The target was an anti-sigma regulatory factor from Actinomycetes.

Target sequence: MTGHEPATVTRLSRPDIDITVPADGAYLSVLRTAAAGLAARLDFTLDDIEDLRVAVDEACSILLAQASDGRLRCTFTVSDASLTVAARVPSHDPRPPTQDGFAWTVLTALATKVEVKVVSPSTGGHDLVICLTHARSTDPAS

Starting antibody Fv, heavy and light chains: VH: QVQLVQSGAEVKKPGASVKVSCKAFGYNFLESIIHWVRQAPGQGLEWVGWIIPSYGRTNYAQKFQGRVTMTRDTSISTAYMELSRLRSDDTAVYYCARLTNVAKAEDIWGQGTMVTVSS VL: DIQMTQSPSSVSASVGDRVTIACRASESVGNLLNWYQQRPGKAPQLLIYAATNLESGVPSRFSGSGSGTDFTLTINSLQPEDFATYYCQQALGRTLTFGGGTKLEIK

A model of the two together, with the target as the first chain:
């Protein structure tokens, strides 16, 4: 597997960060820092940045509990007023990322949008994916 | 038994404030989100906001920004909602609730607290 | 905040009828939509969660469908205990919003 797995459309002028770390809680700080730094560059408020950091933590925690090997991959995609984080781990089990615990409850309360996927390539195995989007709170309507 | 028990009914004058309490029993207060929902007589349900007790993080419906404050005391498993600058259209039953996330099928609602605002 | 538009605001029906209640979100909520039933003087009770899943103890005559912005609650073969007010509720992200309610009355 090479490159930018979830995006097949060319992304002109928008930053895109792709980070792979060991699937170990000790490395989550790298992912939180990347999320916070990117959100700060996009003029997210301090509250939005903290909510995003917590959301990334909770998403990764759900995935780490179901991971089959030692790798956690996160891609960061910027749009005009939002940041999308796609976190991904391999699993031997096709069951989707769990949605019945406190981590999921917090994730869905803090992120603007959360989606889960299971990707099962023809080469075998499964990738469990959580995509979260967090919109910048610059507008009373959001 | 898992339950949320709210403070008793309040009668207030316009311009005053009210603080409603919501005490949790039978589950881990820190592993939940507490929502506040109100219902004026004969009217529909209106979400006021939520608090995450473990973090103290709150979020309020736009309509209530600047007038509502939600707090908690984790040592006694209690959430609070304070609404200031009351007016007659704030007359409602105020519920606290542990609402289901989409993967869990269990809601727990408090019994409701009637707040009456009249001159 | 995401706006939830519920229709109709009231419906009059007979026991045995099939009733459909619609709910539309101002932006996509995925499947993060719940349905509540409220009887007079009682707290609301969860009926359907995640658009399609019946809460424990809810009769199979209730069903939910839809995703994205358009959702439907269907009650097949209406029973006397089904006369109540029904609310949709989105649970996406950082806010919750209820629909305006649909009062189901006996004809």
């Amino acid at each position: 597997m090479t490159g930018h797995e979830p995006a097949t459309v060319t992304r002109l002028s928008r930053p895109d960060i792709d980070i792979t770390v060991p699937a170990d809680g000790a490395y989550l700080s790298v992912l939180r820092t990347a999320a916070a730094g990117l959100a700060a560059r996009l003029d997210f408020t301090l509250d939005d940045i903290e909510d995003l950091r917590v959301a990334v933590d909770e998403a990764c925690s759900i995935l780490l509990a179901q991971a089959s090997d030692g790798r956690l991959r996160c891609t960061f995609t910027v749009s005009d007023a939002s940041l999308t984080v796609a976190a991904r781990v391999p699993s031997h089990d096709p069951r989707p990322p769990t949605q019945d615990g406190f981590a999921w409850t917090v994730l869905t309360a803090l992120a603007t949008k959360v989606e889960v996927k299971v990707v099962s390539p023809s080469t075998g195995g499964h990738d469990l994916v959580i995509c979260l989007t967090h919109a910048r709170s610059t507008d009373p309507a959001s | 038994q898992v339950q949320l028990v709210q403070s008793g009914a309040e009668v207030k004058k316009p311009g005053a404030s009210v603080k409603v309490s919501c005490k949790a029993f039978g589950y881990n207060f820190l592993e939940s989100i507490i929502h506040w929902v109100r219902q004026a007589p004969g009217q529909g349900l209106e979400w006021v906001g939520w608090i995450i007790p473990s973090y103290g993080r709150t979020n309020y419906a736009q309509k209530f920004q600047g007038r509502v404050t939600m707090t908690r005391d984790t040592s006694i498993s209690t959430a609070y909602m304070e609404l200031s600058r009351l007016r007659s259209d704030d007359t409602a039953v105020y519920y606290c609730a542990r609402l289901t996330n989409v993967a869990k099928a269990e809601d727990i609602w408090g019994q409701g607290t009637m707040v009456t605002v009249s001159s | 905040d995401i706006q939830m538009t519920q229709s109709p605001s009231s419906v009059s029906a007979s026991v045995g009828d099939r009733v459909t209640i619609a709910c539309r979100a101002s932006e996509s909520v995925g499947n993060l939509l719940n349905w509540y039933q409220q009887r007079p003087g009682k707290a609301p009770q969860l009926l359907i969660y995640a658009a399609t899943n019946l809460e424990s103890g809810v009769p199979s005559r209730f069903s939910g469908s839809g995703s994205g912005t358009d959702f439907t609650l269907t009650i097949n073969s209406l029973q006397p205990e089904d006369f109540a007010t029904y609310y949709c509720q989105q649970a996406l992200g950082r806010t919750l919003t209820f629909g305006g309610g649909t009062k189901l009355e006996i004809k």

The site lay mainly on two helical stretches of the target: an acidic one from Asp47 to Glu58, and a more hydrophobic one from Phe102 to Leu110, preceded by a loop at Gln99 to Gly101. Residues are numbered sequentially along each chain, not by an antibody scheme. All interfaces were predicted structures, and all changes in binding were computed from them rather than measured.

## Step 1: heavy 101

Heavy asparagine 101, which rested against target Trp104, was changed to histidine. By the model, the variant was about as likely to bind as the starting design, which remained the parent sequence. His101 only grazed target Thr105, while light Arg94 gained a hydrogen bond to the backbone of target Ala109. The loss and gain may have offset each other.

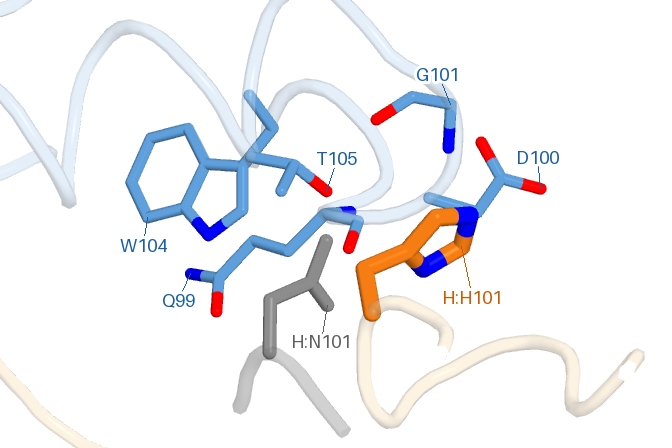
Heavy asparagine 101 (gray) to histidine (orange), with target residues including Trp104 and Thr105 in blue. Here and below, any dashes link polar atoms that lie close in one sampled model; the description keeps to bonds found in a majority of the models.

## Step 2: heavy 55

The substitution was heavy tyrosine 55 to asparagine, in CDR-H2, where the ring lay against target Val54. The variant was predicted to bind much more weakly and was dropped. No reliable pose emerged, but a short polar amide probably could not cover the valine as the ring had.

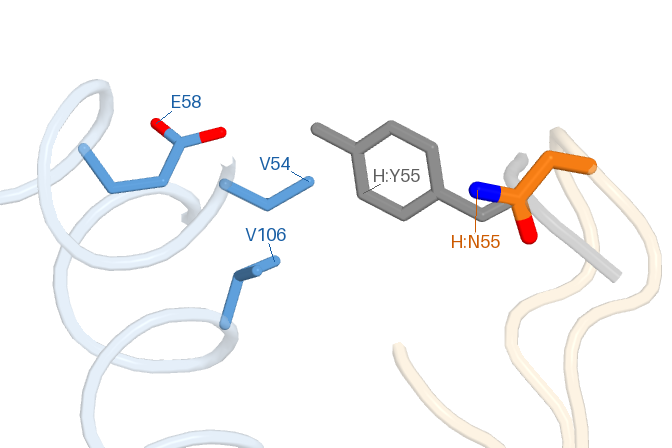
Heavy tyrosine 55 to asparagine, overlaid on the parent pose beside target Val54, Glu58 and Val106.

## Step 3: heavy 31 and 57

Heavy glutamate 31 to methionine was paired with heavy arginine 57 to tyrosine. Glu31 had contacted target Phe102, and Arg57 had formed a salt bridge with target Asp51. The pair was computed to be strongly unfavorable and was not kept. The model could not place the variant with confidence. Removing a positive charge from beside the acidic helix was a plausible cause, though neither substitution was tested alone.

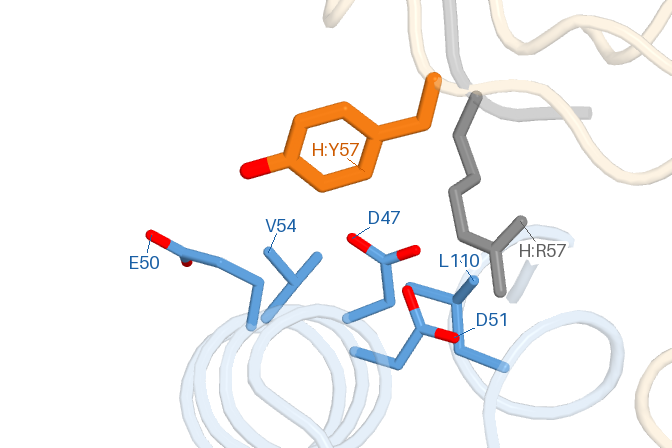
Heavy arginine 57 to tyrosine, with target residues including Asp47, Glu50 and Asp51.

## Step 4: heavy 52 and 101

This step combined heavy isoleucine 52 to valine with heavy asparagine 101 to threonine. The old residues had touched target Leu110 and Trp104, respectively. Binding was far less likely by the model, so the parent sequence stayed. There was no dependable pose to inspect. Valine may have fallen short of the leucine, or branched threonine may have disturbed CDR-H3.

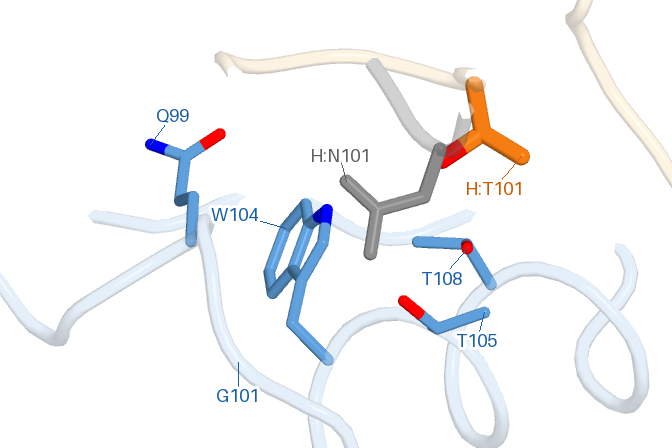
Heavy asparagine 101 to threonine, with target residues including Gly101, Trp104 and Thr105.

## Step 5: heavy 50

Heavy tryptophan 50, whose ring covered target Ala109, was changed to methionine. The variant was predicted to bind more weakly and was set aside. Met50 made only marginal contact with the alanine, and heavy Asn59 gained a hydrogen bond to that residue's backbone. The new bond apparently did not make up for losing a broad, rigid ring.

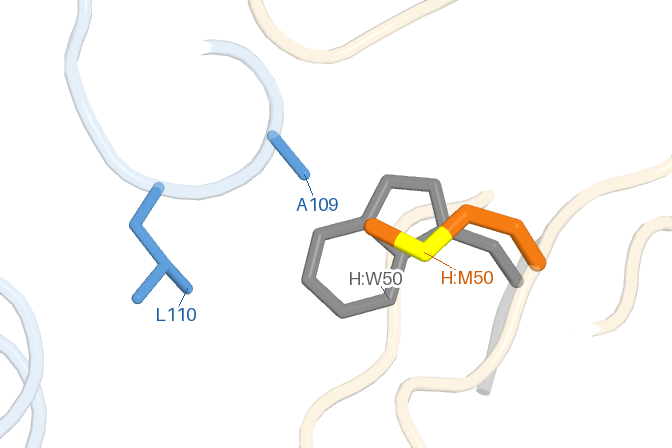
Heavy tryptophan 50 to methionine, beside target Ala109 and Leu110.

## Step 6: heavy 54 and 55

Two neighbors changed together: heavy serine 54 to aspartate and heavy tyrosine 55 to alanine. The serine had brushed target Phe102, and the tyrosine had packed against target Val54. The computed effect was strongly unfavorable, and both were discarded. The pose was too uncertain to read. Given step 2, losing the ring could have been enough, although a carboxylate near the phenylalanine may have added to the cost.

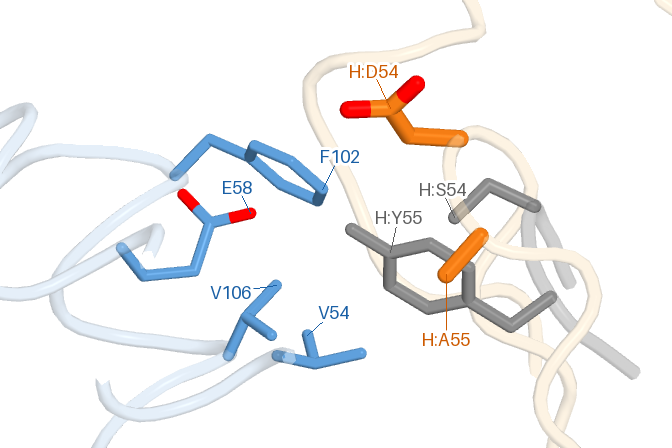
Heavy serine 54 to aspartate and tyrosine 55 to alanine, with target Val54, Glu58, Phe102 and Val106.

## Step 7: heavy 104 and light 94

Heavy lysine 104 to leucine accompanied light arginine 94 to tryptophan. Lys104 had lain against target Asp100. Arg94, in CDR-L3, had formed a salt bridge with target Asp51, hydrogen-bonded to target His134, and touched target Leu110 and Ala111. Predicted binding was much weaker, and the parent sequence was retained. No trustworthy complex was obtained. Both substitutions removed a positive charge next to an aspartate, which probably suited this acidic surface poorly, but their effects could not be separated.

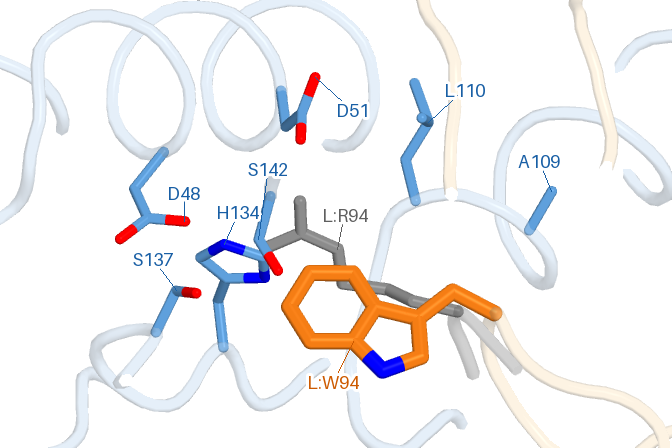
Light arginine 94 to tryptophan, with target residues including Asp51, Leu110 and His134.

## Step 8: heavy 56

Heavy glycine 56, which had no consistent contact with the target, was changed to aspartate. This variant was predicted to bind more tightly and became the parent sequence. Asp56 made no lasting contact either, but nearby heavy Ile52 now reached target Val106, and heavy Arg57 met target Asp47. The benefit was probably indirect: replacing a flexible glycine may have settled CDR-H2 into a shape that presented its other side chains better.

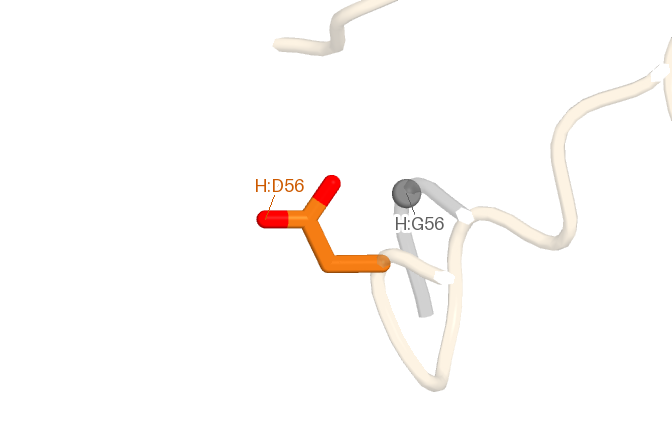
Heavy glycine 56 to aspartate, with no target residue near enough to be drawn.

## Step 9: heavy 106 and light 96

The substitutions were heavy glutamate 106 to leucine, in CDR-H3, and light leucine 96 to phenylalanine, in CDR-L3. Neither old residue had persistently touched the target. The pair was computed to be favorable and was carried forward alongside heavy Asp56.

The new residues also lacked steady target contacts. Heavy Asn101, however, now packed against target Gly101 and Phe102 and made a backbone-to-backbone hydrogen bond with that glycine. Altered packing within the antibody may have repositioned CDR-H3, and shedding a negative charge may have helped, but neither substitution could be credited alone.

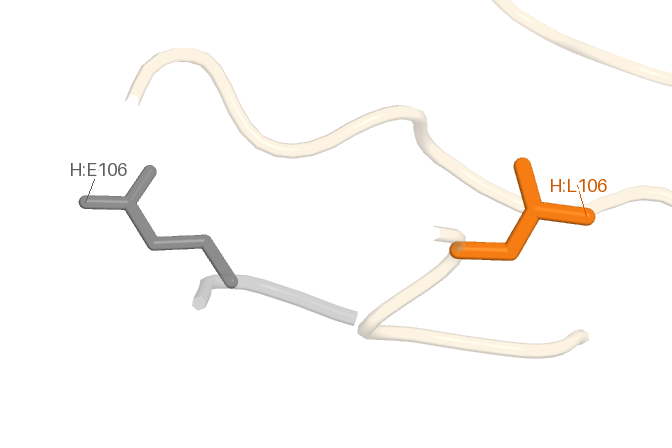
Heavy glutamate 106 to leucine, with the old binder overlaid on the new pose and no target residue close enough to show.

## Step 10: heavy 55 and 104

Heavy tyrosine 55 to leucine was tried with heavy lysine 104 to glutamate. In the current parent, Tyr55 contacted target Val54, Glu58 and Val106 and hydrogen-bonded to that glutamate, while Lys104 skimmed target Thr108. By the model, the variant was far less likely to bind, and it was dropped.

Leu55 kept only the contact with target Val54, and Glu104 gained a hydrogen bond to target Thr108. Elsewhere, heavy Trp50 lost target Leu110, heavy Ile52 lost target Val106, and heavy Arg57 lost a hydrogen bond to the backbone of target Asp47. This suggested that leucine lacked the reach and hydroxyl needed to seat CDR-H2, although the charge reversal at heavy 104 may have shared the blame.

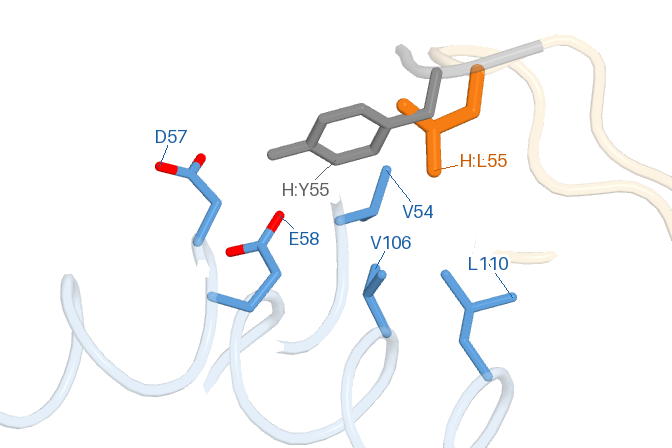
Heavy tyrosine 55 to leucine, with target residues including Val54, Glu58 and Val106.

## Step 11: heavy 50

Heavy tryptophan 50, by now spanning target Ala109 and Leu110, was changed to serine. The substitution was computed to be unfavorable and was not adopted. Ser50 held no regular contact with the target. Together with the methionine result, this implied that the position needed a large side chain to cover the nonpolar patch.

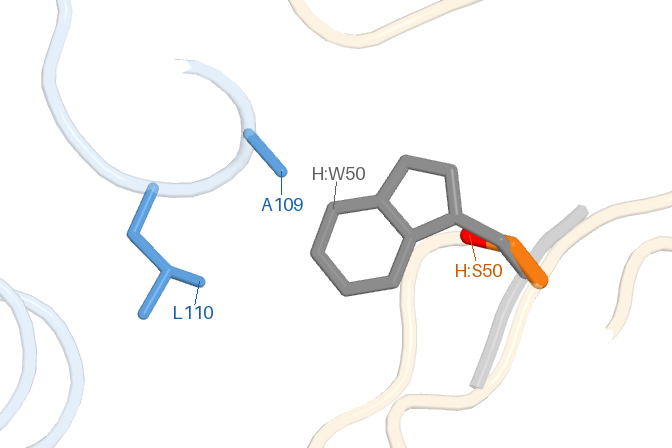
Heavy tryptophan 50 to serine, beside target Ala109 and Leu110.

## Step 12: heavy 33 and 54

Heavy isoleucine 33 to arginine came with heavy serine 54 to methionine. Ile33 had sat against target Thr105, and Ser54 had lightly touched target Phe102. Weaker binding was predicted, leaving the parent sequence unchanged. Met54 and heavy Ile52 both packed against target Phe102, and light Arg94 against target Ala109, but Arg33 only grazed target Thr105 and Ala109. Trading a compact hydrophobic residue for a long charged one may have outweighed the added packing, though its effect was not isolated.

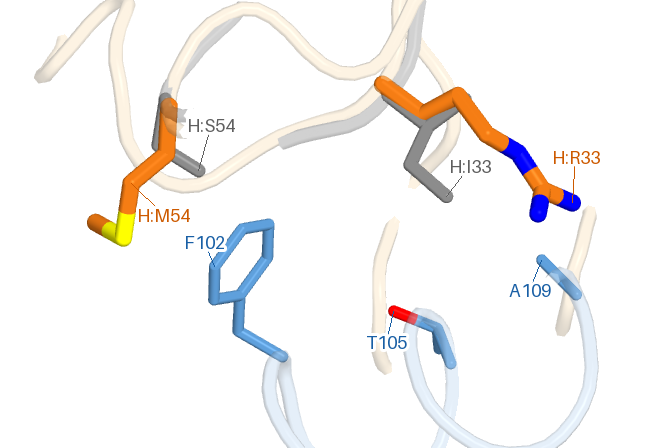
Heavy isoleucine 33 to arginine and serine 54 to methionine, with target Phe102, Thr105 and Ala109.

## Step 13: heavy 32 and 100

Heavy serine 32 to histidine was combined with heavy threonine 100 to serine. The old residues had made glancing contacts with target Phe102 and Thr105, respectively. The variant was more likely to bind, by the model, and became the parent sequence.

His32 still only brushed the phenylalanine, and Ser100 had no stable target contact. Heavy Ile52 gained packing against target Phe102, and heavy Lys104 hydrogen-bonded to the backbone of target Gln99, while heavy Asn101 lost its backbone bond to target Gly101. Small loop adjustments were a possible cause, but the contacts did not clearly explain the gain.

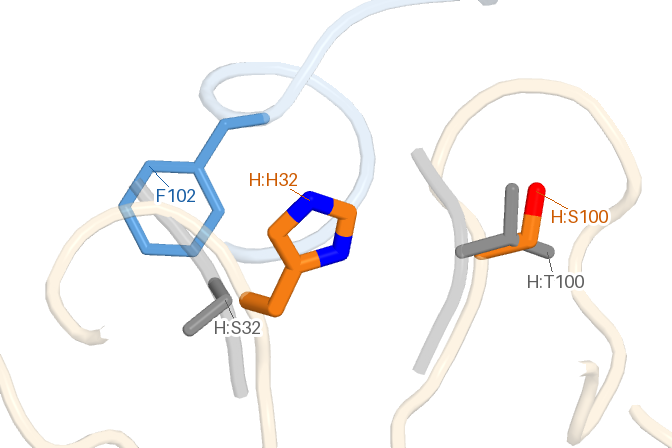
Heavy serine 32 to histidine and threonine 100 to serine, with target Phe102.

## Step 14: heavy 52 and 101

This step paired heavy isoleucine 52 to tyrosine with heavy asparagine 101 to aspartate. Ile52 had nestled among target Phe102, Val106 and Leu110. Asn101 had touched target Gly101 and Phe102 and hydrogen-bonded to target Thr105. The variant was predicted to bind much more weakly and was rejected. Its placement was uncertain. Tyrosine may have crowded the hydrophobic cluster, or aspartate may have been costly because it added charge and removed a side-chain hydrogen bond donor.

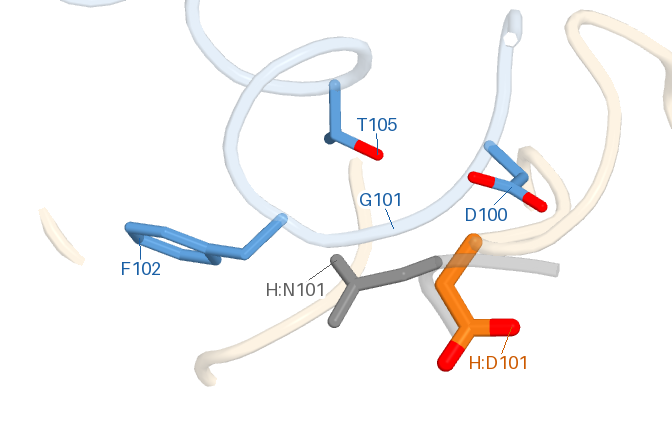
Heavy asparagine 101 to aspartate, with target Asp100, Gly101, Phe102 and Thr105.

## The resulting design

The best design came from step 13 and was predicted to bind much more tightly than the start. It carried heavy His32, Asp56, Ser100 and Leu106, together with light Phe96.

Final sequence: VH: QVQLVQSGAEVKKPGASVKVSCKAFGYNFLEHIIHWVRQAPGQGLEWVGWIIPSYDRTNYAQKFQGRVTMTRDTSISTAYMELSRLRSDDTAVYYCARLSNVAKALDIWGQGTMVTVSS VL: DIQMTQSPSSVSASVGDRVTIACRASESVGNLLNWYQQRPGKAPQLLIYAATNLESGVPSRFSGSGSGTDFTLTINSLQPEDFATYYCQQALGRTFTFGGGTKLEIK

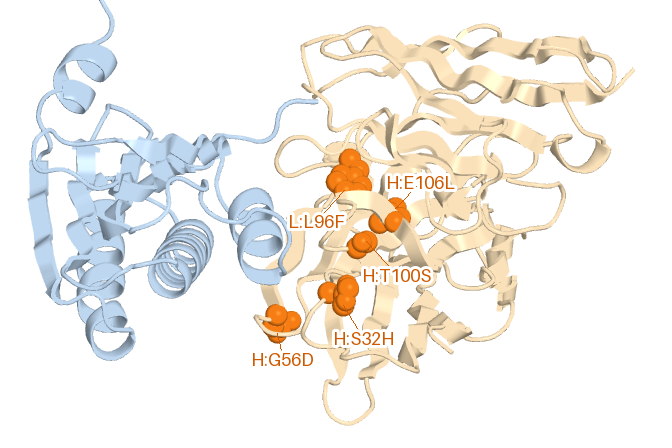
The whole final complex, with the target pale blue, the binder pale orange, and side chains that differ from the start as orange spheres.

## What the predictions favored

Against the target's hydrophobic helix, the predictions favored close nonpolar packing: a large aromatic at heavy 50 over target Ala109 and Leu110, isoleucine at heavy 52 among target Phe102, Val106 and Leu110, and isoleucine at heavy 33 against target Thr105. Heavy Tyr55 linked the two helices, touching target Val54 and Val106 and hydrogen-bonding to target Glu58. The evidence was firmest for heavy Trp50 and Tyr55, where single substitutions weakened predicted binding.

The acidic helix was best met by positive side chains. In the confidently predicted final interface, heavy Arg57 formed salt bridges with target Asp47 and Asp51, and light Arg94 also paired with that Asp51. Near the target loop, heavy Lys104 bonded to the backbone of target Gln99, and heavy 101 suited a neutral polar residue, with histidine matching asparagine in the starting design.

The predictions argued against shrinking the two aromatics. On the weaker evidence of paired substitutions, they also argued against removing those positive charges, resizing heavy Ile52, or placing charge at heavy 33 or 101. They favored keeping the main contact residues and varying nearby loop positions with little or no target contact, where every retained substitution lay.